The target was an HNH nuclease domain-containing protein from Dorea.

Target sequence: MEEAEFPKCRIYLPTARKLQSRNIKIRYKTLRDVSNRFISRKDVRKYIFEQKGKKCYLCGSEKDLQIDHIISVYKGAKEMISCDIINSYGNLMPICRKCNAQKSVEEL

Starting antibody Fv, numbered sequentially along each chain (H: marks heavy, L: light, and target residues have no prefix): VH: QVQLQQPGAELVMPGASVKLSCKASGYTFTNSFMHWVKQRPGEGLEWIGEILTENGDTNDNQKFKGKATLTVDKSSSTAYMQLSSLTSEDSAVYYCARVLLDSDDLGAMDYWGQGTSVTVSS VL: DIQMTQSPSSLSASLGGKVTITCKASQDIDKQLAWYQHKPGKGPRLLIHYASTLQPGIPSRFSGSGSGRDYSFSISNLEPVDIATYYCLQYDDGDTFGAGTKLELK

Modelled complex:
């Protein structure tokens, strides 16, 4: 039970316009830049690790933890899923660097 | 020292397929889109499509649906375009061109190959 | 589909002169427009992106402007190396080239 709300991924009007571009490259770079800044915030990392555990959701490792987007940033850009959904509490999970790297190259 | 290396020419038979290559070097291949562009003799440039090199996802010009298939091989930093069911309409120069995701010129193709001249024998 | 109307189709100009090429989009493209130089036997070269931003290494005698649907490209102080075909490209929704403008010297 958490009294404080999960931090919001704030975007301002120029960024919001880019996230509505018909050009997927602009949407993807914009959403990626915003999302990388968001998951790097100390308050976001603290909240995720405190509430979901300080261990990789795939292998249980406690080393070199990062935050994974379950719905990927690229899929978010392609399907025009809002920054609020992509960077929501429900879409963010702790992941170790090793599992995250493996996930990135899984399509072999 | 960015390079996009394409073979200079391909001579092919009508009805066959050809797979054109574009080998990249001098930059991070997987942080980019690769585009393909067609130019028939005496005509202008025509966009065929693009592929995200990290995962192979494509966005194609509807005109080339069923004609052109874009793929990548990350291990060799090479993009491919296969042209199928070749006709004389496919005789053209085909360029590859990149769009870097790190660049301020998003969406614009900032570096191009020299092109492959495809000739479909009549 | 966004259509691009590029004018003129050809130009003849003197060394040291100035030329202007225009592109009109079928809808507002919010400055998602690039200008390319294309010489025979070479790949096209990006000169300008986002309507007016010069690529690194491109001389300032090249310029671009415009917004909405209407865009212009100019070369001042023409040099022999500027002989080429020039294309606009919209990249707002898919990619569409203009038909091109062939630049010749008088």
């Amino acid at each position: 039970m958490e009294e404080a709300e999960f931090p919001k991924c704030r975007i301002y009007l120029p960024t919001a316009r880019k996230l509505q571009s018909r050009n997927i490259k602009i949407r993807y770079k914009t959403l990626r830049d915003v999302s990388n800044r968001f998951i790097s915030r100390k308050d976001v990392r603290k909240y995720i690790f405190e509430q979901k555990g300080k261990k990789c959701y795939l292998c249980g490792s406690e080393k070199d933890l990062q935050i994974d987007h379950i719905i990927s940033v690229y899929k978010g850009a392609k399907e025009m899923i809002s920054c609020d959904i992509i960077n929501s509490y429900g879409n963010l999970m702790p992941i170790c660097r090793k599992c995250n790297a493996q996930k990135s190259v899984e399509e072999l | 020292q960015v390079q996009l290396q394409q073979p200079g020419a391909e001579l092919v038979m009508p009805g066959a397929s050809v797979k054109l290559s574009c080998k990249a070097s001098g930059y991070t291949f997987t942080n980019s889109f690769m585009h393909w562009v067609k130019q028939r003799p005496g005509e202008g440039l025509e966009w065929i499509g693009e592929i995200l090199t990290e995962n192979g996802d494509t966005n194609d010009n509807q005109k080339f649906k069923g004609k052109a298939t874009l793929t990548v091989d990350k291990s060799s930093s090479t993009a491919y375009m296969q042209l199928s069911s070749l006709t004389s309409e496919d005789s053209a120069v085909y360029y590859c061109a990149r769009v870097l995701l790190d660049s301020d010129d998003l969406g614009a193709m900032d570096y191009w190959g020299q092109g492959t001249s495809v000739t479909v024998s009549s | 589909d966004i259509q691009m109307t590029q004018s003129p189709s050809s130009l003849s100009a003197s060394l040291g002169g100035k030329v202007t090429i225009t592109c009109k989009a079928s809808q507002d493209i919010d400055k998602q427009l690039a200008w390319y130089q294309h010489k025979p036997g070479k790949g096209p070269r990006l000169l300008i992106h986002y309507a007016s931003t010069l690529q690194p290494g491109i001389p300032s005698r090249f310029s671009g402007s415009g917004s909405g649907r209407d865009y212009s490209f100019s070369i001042s102080n023409l040099e022999p190396v500027d002989i080429a075909t020039y294309y606009c490209l919209q990249y707002d929704d898919g990619d569409t080239f203009g038909a091109g403008t062939k630049l010749e010297l008088k």

Every structure and every effect on binding here came from computational prediction, not measurement.

## Step 1: Heavy CDR3

With H:L101→I and H:S103→P in place, the target was predicted to be engaged worse than by the starting design, our first reference. H:L101 had packed against Y28, while H:S103 only grazed K29. Isoleucine branches nearer the backbone and proline restricts it, so either might have disturbed the loop. The variant had no reliable pose to tell us.

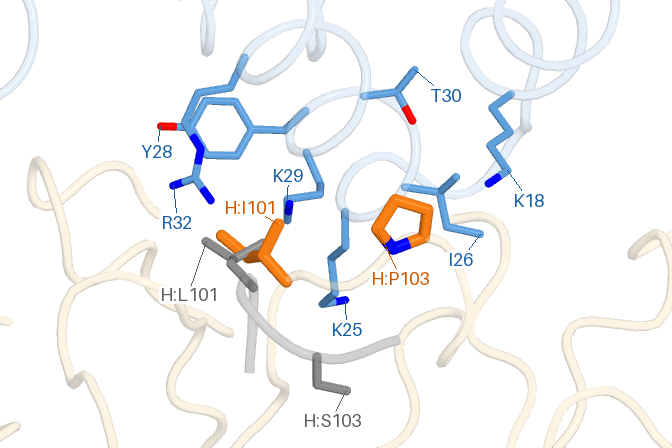
H:L101→I and H:S103→P near Y28 and K29, with old side chains gray, new ones orange and target residues blue. Here and below, any dashes link polar atoms that lie close in one sampled model; a bond that most other predictions lack is treated as absent in the text.

## Step 2: Light CDR3

All told, the L:Y91→R, L:D93→T variant was predicted to bind more weakly. L:Y91 had made a backbone hydrogen bond to N23, and L:D93 a salt bridge with R22. The new pose was uncertain, but adding a positive charge and removing a negative one plausibly suited this basic loop poorly.

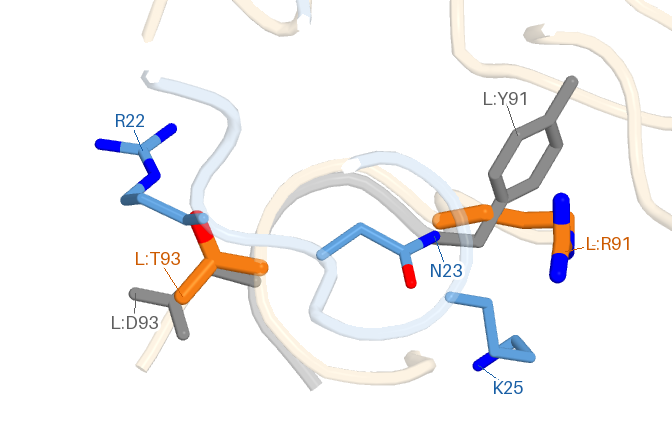
L:Y91→R and L:D93→T, laid onto the reference pose by R22, N23 and K25.

## Step 3: Leucines in the light chain

Think of L:Q32→L with L:D92→L as a predicted downgrade to binding. L:Q32 had brushed I26, and L:D92 had combined a salt bridge to R22 with a backbone-to-backbone hydrogen bond to N23. Leucine offers arginine no polar partner, a possible cost, though the model could not place this variant confidently.

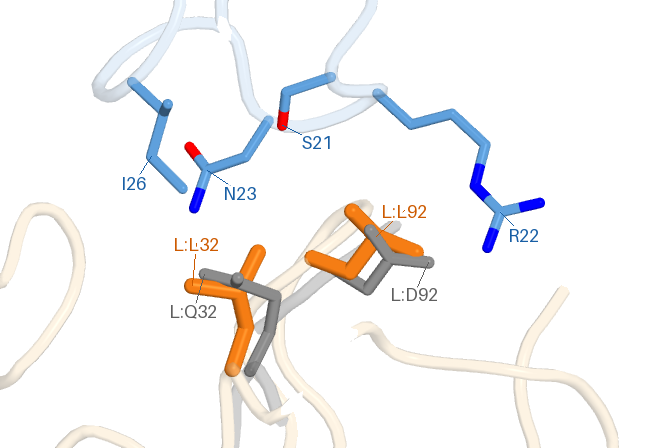
L:Q32→L and L:D92→L, laid onto the reference pose near R22, N23 and I26.

## Step 4: Tryptophan and glycine

With H:L52→W and L:D92→G, modelled engagement fell below the reference, and no dependable pose emerged. Tryptophan may have been too bulky where H:L52 had rested on Y74. Equally, glycine removed the side chain that had paired with R22.

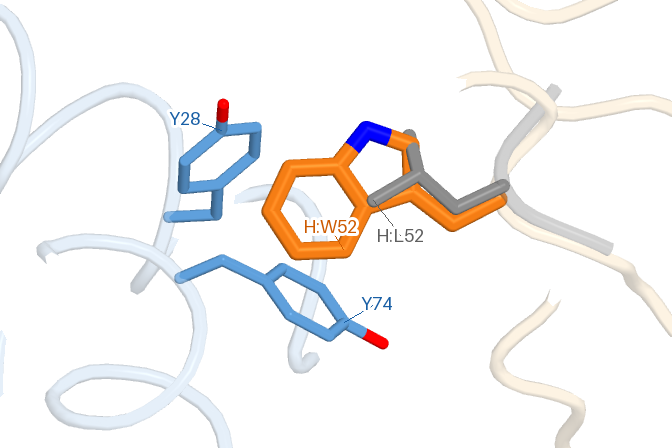
H:L52→W, laid onto the reference pose beside Y28 and Y74.

## Step 5: Serine and asparagine

Overall, the H:T58→S, L:D92→N variant was predicted to bind more strongly. H:T58 had lacked a steady contact, whereas H:S58 made a backbone hydrogen bond to K78. L:N92 gave up the salt bridge but hydrogen-bonded to R22, packed against it and kept the backbone link to N23. L:Q27 also gained a hydrogen bond to R22.

So a neutral amide appeared able to serve this arginine, although we could not divide the credit between the substitutions. Both entered the new reference.

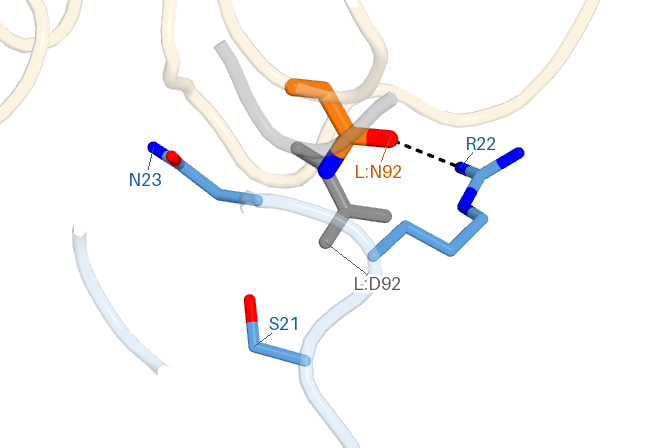
L:D92→N beside S21, R22 and N23.

## Step 6: A charge reversal

The combination of H:E50→R, H:E54→S and L:I29→L amounted to a large predicted downgrade. H:E50 had formed a salt bridge with K25, H:E54 had hydrogen-bonded to Y28, and L:I29 had lain at the edge of R22. Arginine facing a lysine was the obvious suspect, but with three changes and no trustworthy pose, that remained an inference.

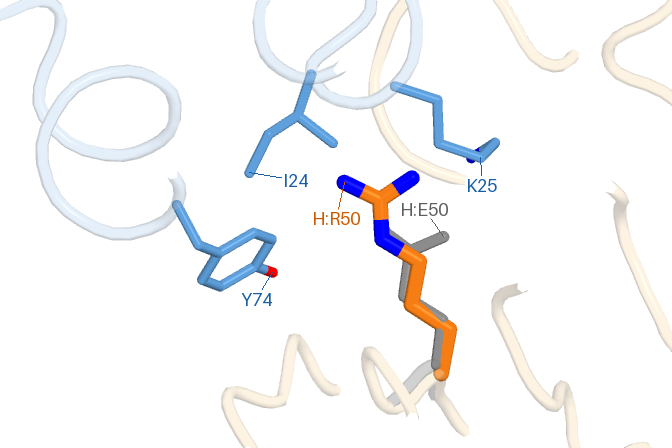
H:E50→R, laid onto the reference pose near I24, K25 and Y74.

## Step 7: Aromatics and an arginine

With H:F33→Y, H:L52→F and H:D102→R, predicted engagement was far worse, and the pose was unresolved. H:F33 had packed against K25, Y28 and Y74, and H:L52 against the same tyrosines. Larger side chains may have crowded this shared patch. H:D102 had only skimmed K29, but arginine there could have brought repulsion.

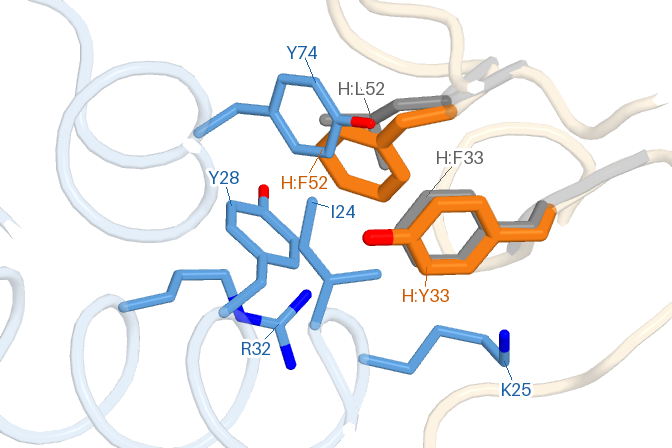
H:F33→Y and H:L52→F, laid onto the reference pose among K25, Y28 and Y74.

## Step 8: Heavy CDR1 and CDR3

Taken together, H:F33→L and H:S103→D gave much weaker predicted binding. H:S103 had been marginal, just reaching K29, while the H:F33 ring had served K25, Y28 and Y74 at once. Leucine probably could not cover that surface, though there was no reliable pose to check.

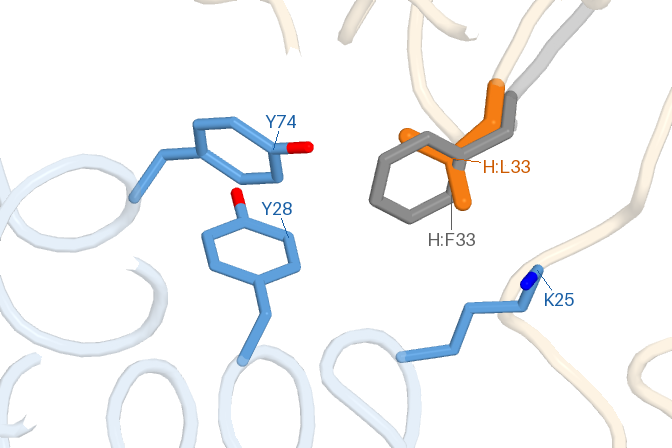
H:F33→L near K25, Y28 and Y74.

## Step 9: Valine and glutamine

Think of H:D57→V with H:L106→Q as a steep downgrade in the model, which left the placement uncertain. H:D57 had packed on Y74, close to the like charge of the target's E107. Valine removed that charge, but also all side-chain hydrogen bonding. Meanwhile, polar glutamine may have been a poor replacement where H:L106 had leaned on I26 and K29.

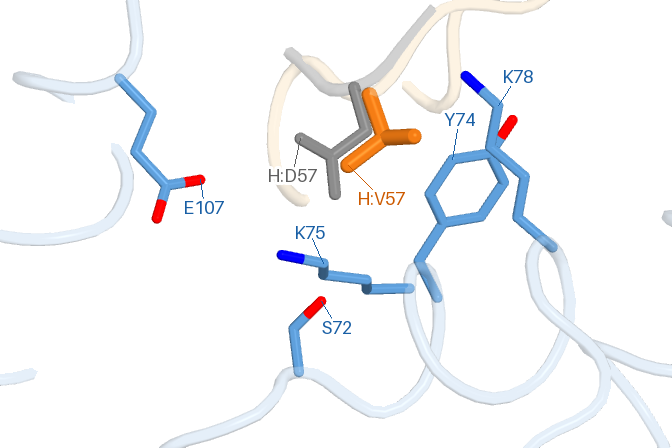
H:D57→V, laid onto the reference pose near S72, Y74, K78 and E107.

## Step 10: Glutamate and tyrosine

With H:D57→E and H:G107→Y in place, the target was predicted to be engaged far better than by the reference. The longer H:E57 kept the packing on Y74, reached S72 with a hydrogen bond and no longer sat close to the target's E107. H:G107 had scarcely met K25, but H:Y107 lay across K25, I26 and K29 on the target's helix. Lysines have long hydrocarbon stems, which make good surfaces for a ring.

Elsewhere, H:L101 gained packing on K29, and H:D104 came near the like-charged D33. Added reach and filled space could both have helped, and the pair went forward as the reference.

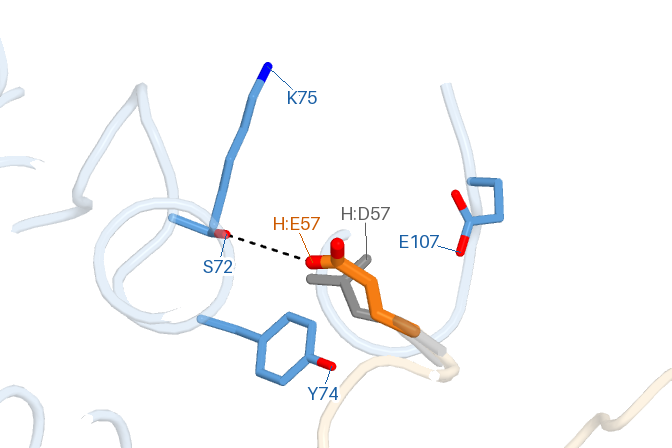
H:D57→E among S72, Y74, K75 and E107.

## Step 11: Three conservative substitutions

All told, the H:N55→D, H:L101→I, L:D28→N variant was expected to bind more weakly. H:D55, like the asparagine, only brushed S72, Y74 and S104, and L:N28 kept the backbone hydrogen bond to R22. H:I101 still packed on Y28 and K29 but lost a backbone hydrogen bond to R32.

H:D104 also lost a salt bridge with K18, suggesting a shift in heavy CDR3. That may have outweighed its escape from D33 and a new salt bridge between H:E57 and K78.

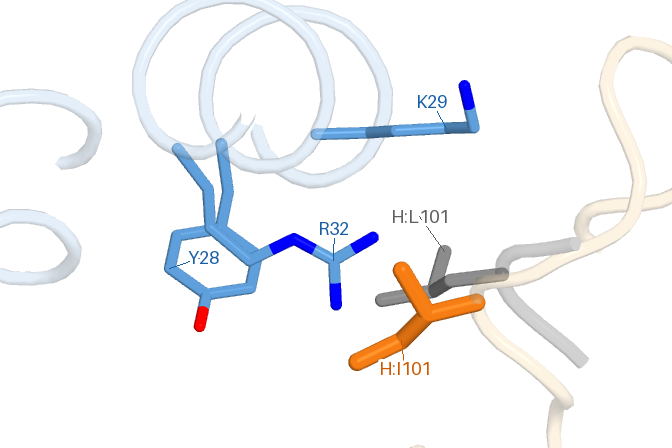
H:L101→I beside Y28, K29 and R32.

## Step 12: Heavy CDR1

The pair H:N31→K and H:H35→Y counted as a predicted downgrade. H:K31 lost the asparagine's hydrogen bond to R32 and found no steady partner. H:Y35 packed on K25 and hydrogen-bonded to it, where histidine had hardly reached. But H:E50 traded its K25 salt bridge for a hydrogen bond to Y74, and H:D104 left both K18 and D33. The new contact may have come at the expense of a better one.

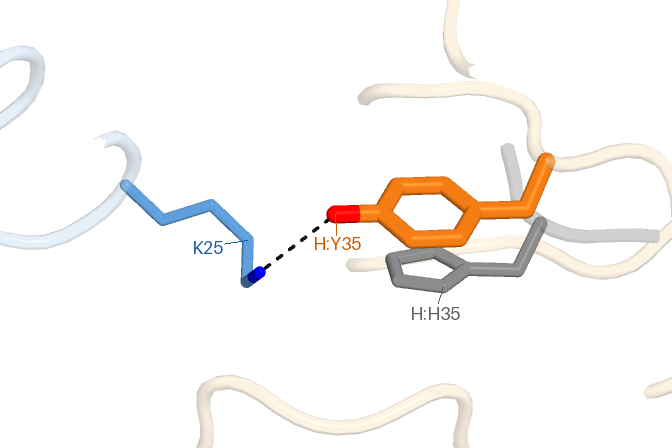
H:H35→Y next to K25.

## Step 13: One tyrosine in, one out

With H:L52→Y and H:Y107→D, computed engagement was far poorer and the pose unreliable. Aspartate might seem a natural partner for K25 and K29, but it could hardly reproduce the ring's packing on them and on I26. H:L52, which had rested on Y28 and Y74, again became an aromatic that may not have fitted.

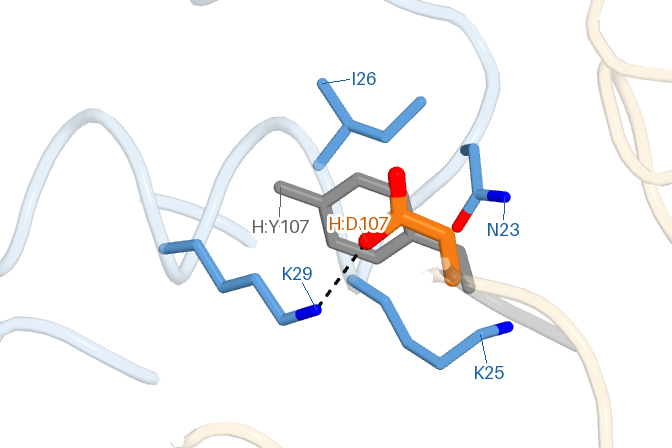
H:Y107→D near K25, I26 and K29.

## Step 14: Revisiting three positions

Overall, the H:E57→F, H:Y107→G, L:N92→L variant was predicted to bind much more weakly. Phenylalanine could not supply the hydrogen bond to S72, nor leucine the one to R22, and glycine removed the ring from the helix. Without a credible pose, we could not say which mattered most.

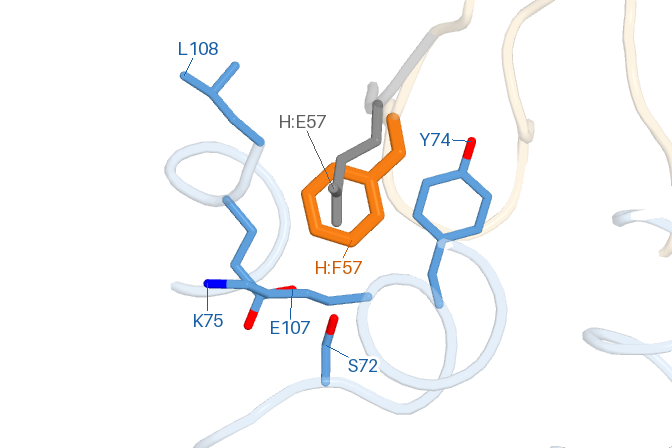
H:E57→F near S72, Y74 and E107.

## Step 15: Rearranging charges

Think of H:E50→K, H:S103→V and L:N92→E as a major predicted downgrade, again with no settled pose. Lysine replaced the acidic partner of K25, echoing the likely repulsion in step 6. H:S103 had little contact to lose. Glutamate matched R22 in charge, but may have been too long to fit as L:N92 had.

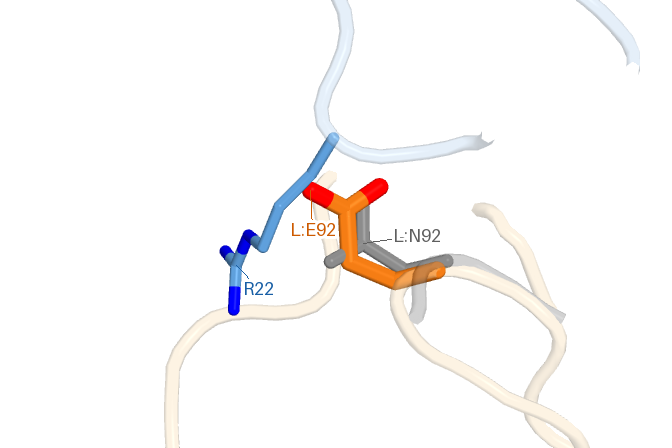
L:N92→E, laid onto the reference pose beside R22.

## Step 16: Methionine and tryptophan

With H:L101→M and L:Q32→W, the target was engaged far worse in the prediction, and the placement was doubtful. Flexible methionine may have sat less snugly than leucine against Y28 and K29. In light CDR1, a bulky ring replaced the amide that by now hydrogen-bonded to N23.

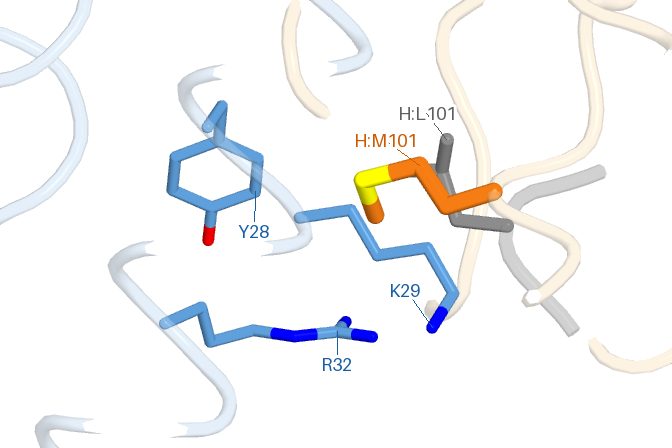
H:L101→M beside Y28, K29 and R32.

## Step 17: The interface rim

All told, the H:S103→D, H:A108→V, L:I29→W variant was predicted to bind more strongly, and it became the reference. H:D103 still only grazed K29, and neither residue at H:108 held a steady contact. L:W29 just reached R22, which isoleucine no longer did, while L:Q27 lost its hydrogen bond there.

These contacts did not explain the gain. Still, H:D103 was tolerated here, which made H:F33→L the likelier problem in step 8.

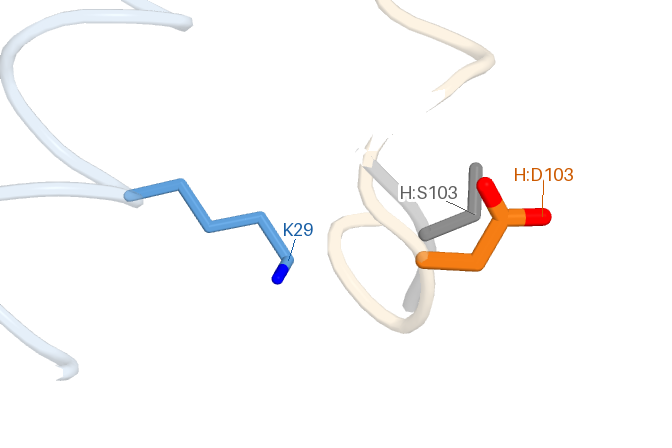
H:S103→D near K29.

## Step 18: Threonine and arginine

Finally, H:G56→T with L:D95→R was a severe predicted downgrade, without a convincing pose. H:G56 had sat at the fringe of S104, and L:D95 at the fringe of K25. Threonine may have strained a turn suited to glycine, and arginine may have been repelled by K25.

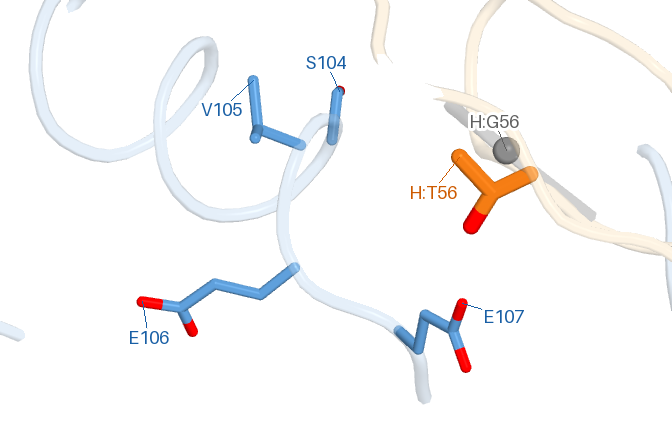
H:G56→T near S104, V105 and E106.

## What the target wanted

The best design was the reference from step 17, carrying H:D57→E, H:T58→S, H:S103→D, H:G107→Y, H:A108→V, L:I29→W and L:D92→N. Its interface was confidently modelled, and its predicted binding was far better than at the start.

Final sequence: VH: QVQLQQPGAELVMPGASVKLSCKASGYTFTNSFMHWVKQRPGEGLEWIGEILTENGESNDNQKFKGKATLTVDKSSSTAYMQLSSLTSEDSAVYYCARVLLDDDDLYVMDYWGQGTSVTVSS VL: DIQMTQSPSSLSASLGGKVTITCKASQDWDKQLAWYQHKPGKGPRLLIHYASTLQPGIPSRFSGSGSGRDYSFSISNLEPVDIATYYCLQYNDGDTFGAGTKLELK

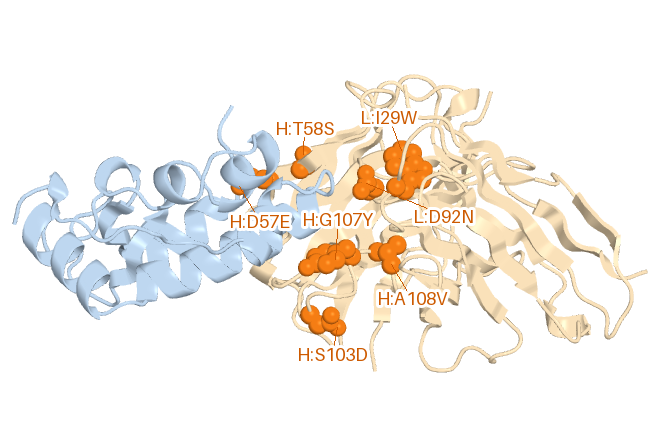
The final complex, with the target pale blue, the binder pale orange and side chains that differ from the start as orange spheres.

Because substitutions always came in groups, the preferences at single positions remained inferences. Over K25, I26, Y28, K29 and the neighbouring Y74, the predictions favored fitted packing: rings at H:F33 and H:Y107, and aliphatic side chains at H:L52, H:V99 and H:L101. Around that patch they favored acids, with H:E50 pairing with K25, H:D104 with K18 and K29, and H:E54 and H:E57 hydrogen-bonding to Y28 and S72. H:N31 supplied an amide for R32, and H:S58 a backbone hydrogen bond to K78.

At the loop bearing R22 and N23, they favored amides at L:N92 and L:Q32, supported by packing from L:D93 and backbone hydrogen bonds from L:D28 and L:Y91.

What the predictions disfavored was new positive charge facing K25 or R32, aromatic bulk at H:52, hydrophobic replacements at H:57 or L:92, and giving up the rings at H:33 and H:107.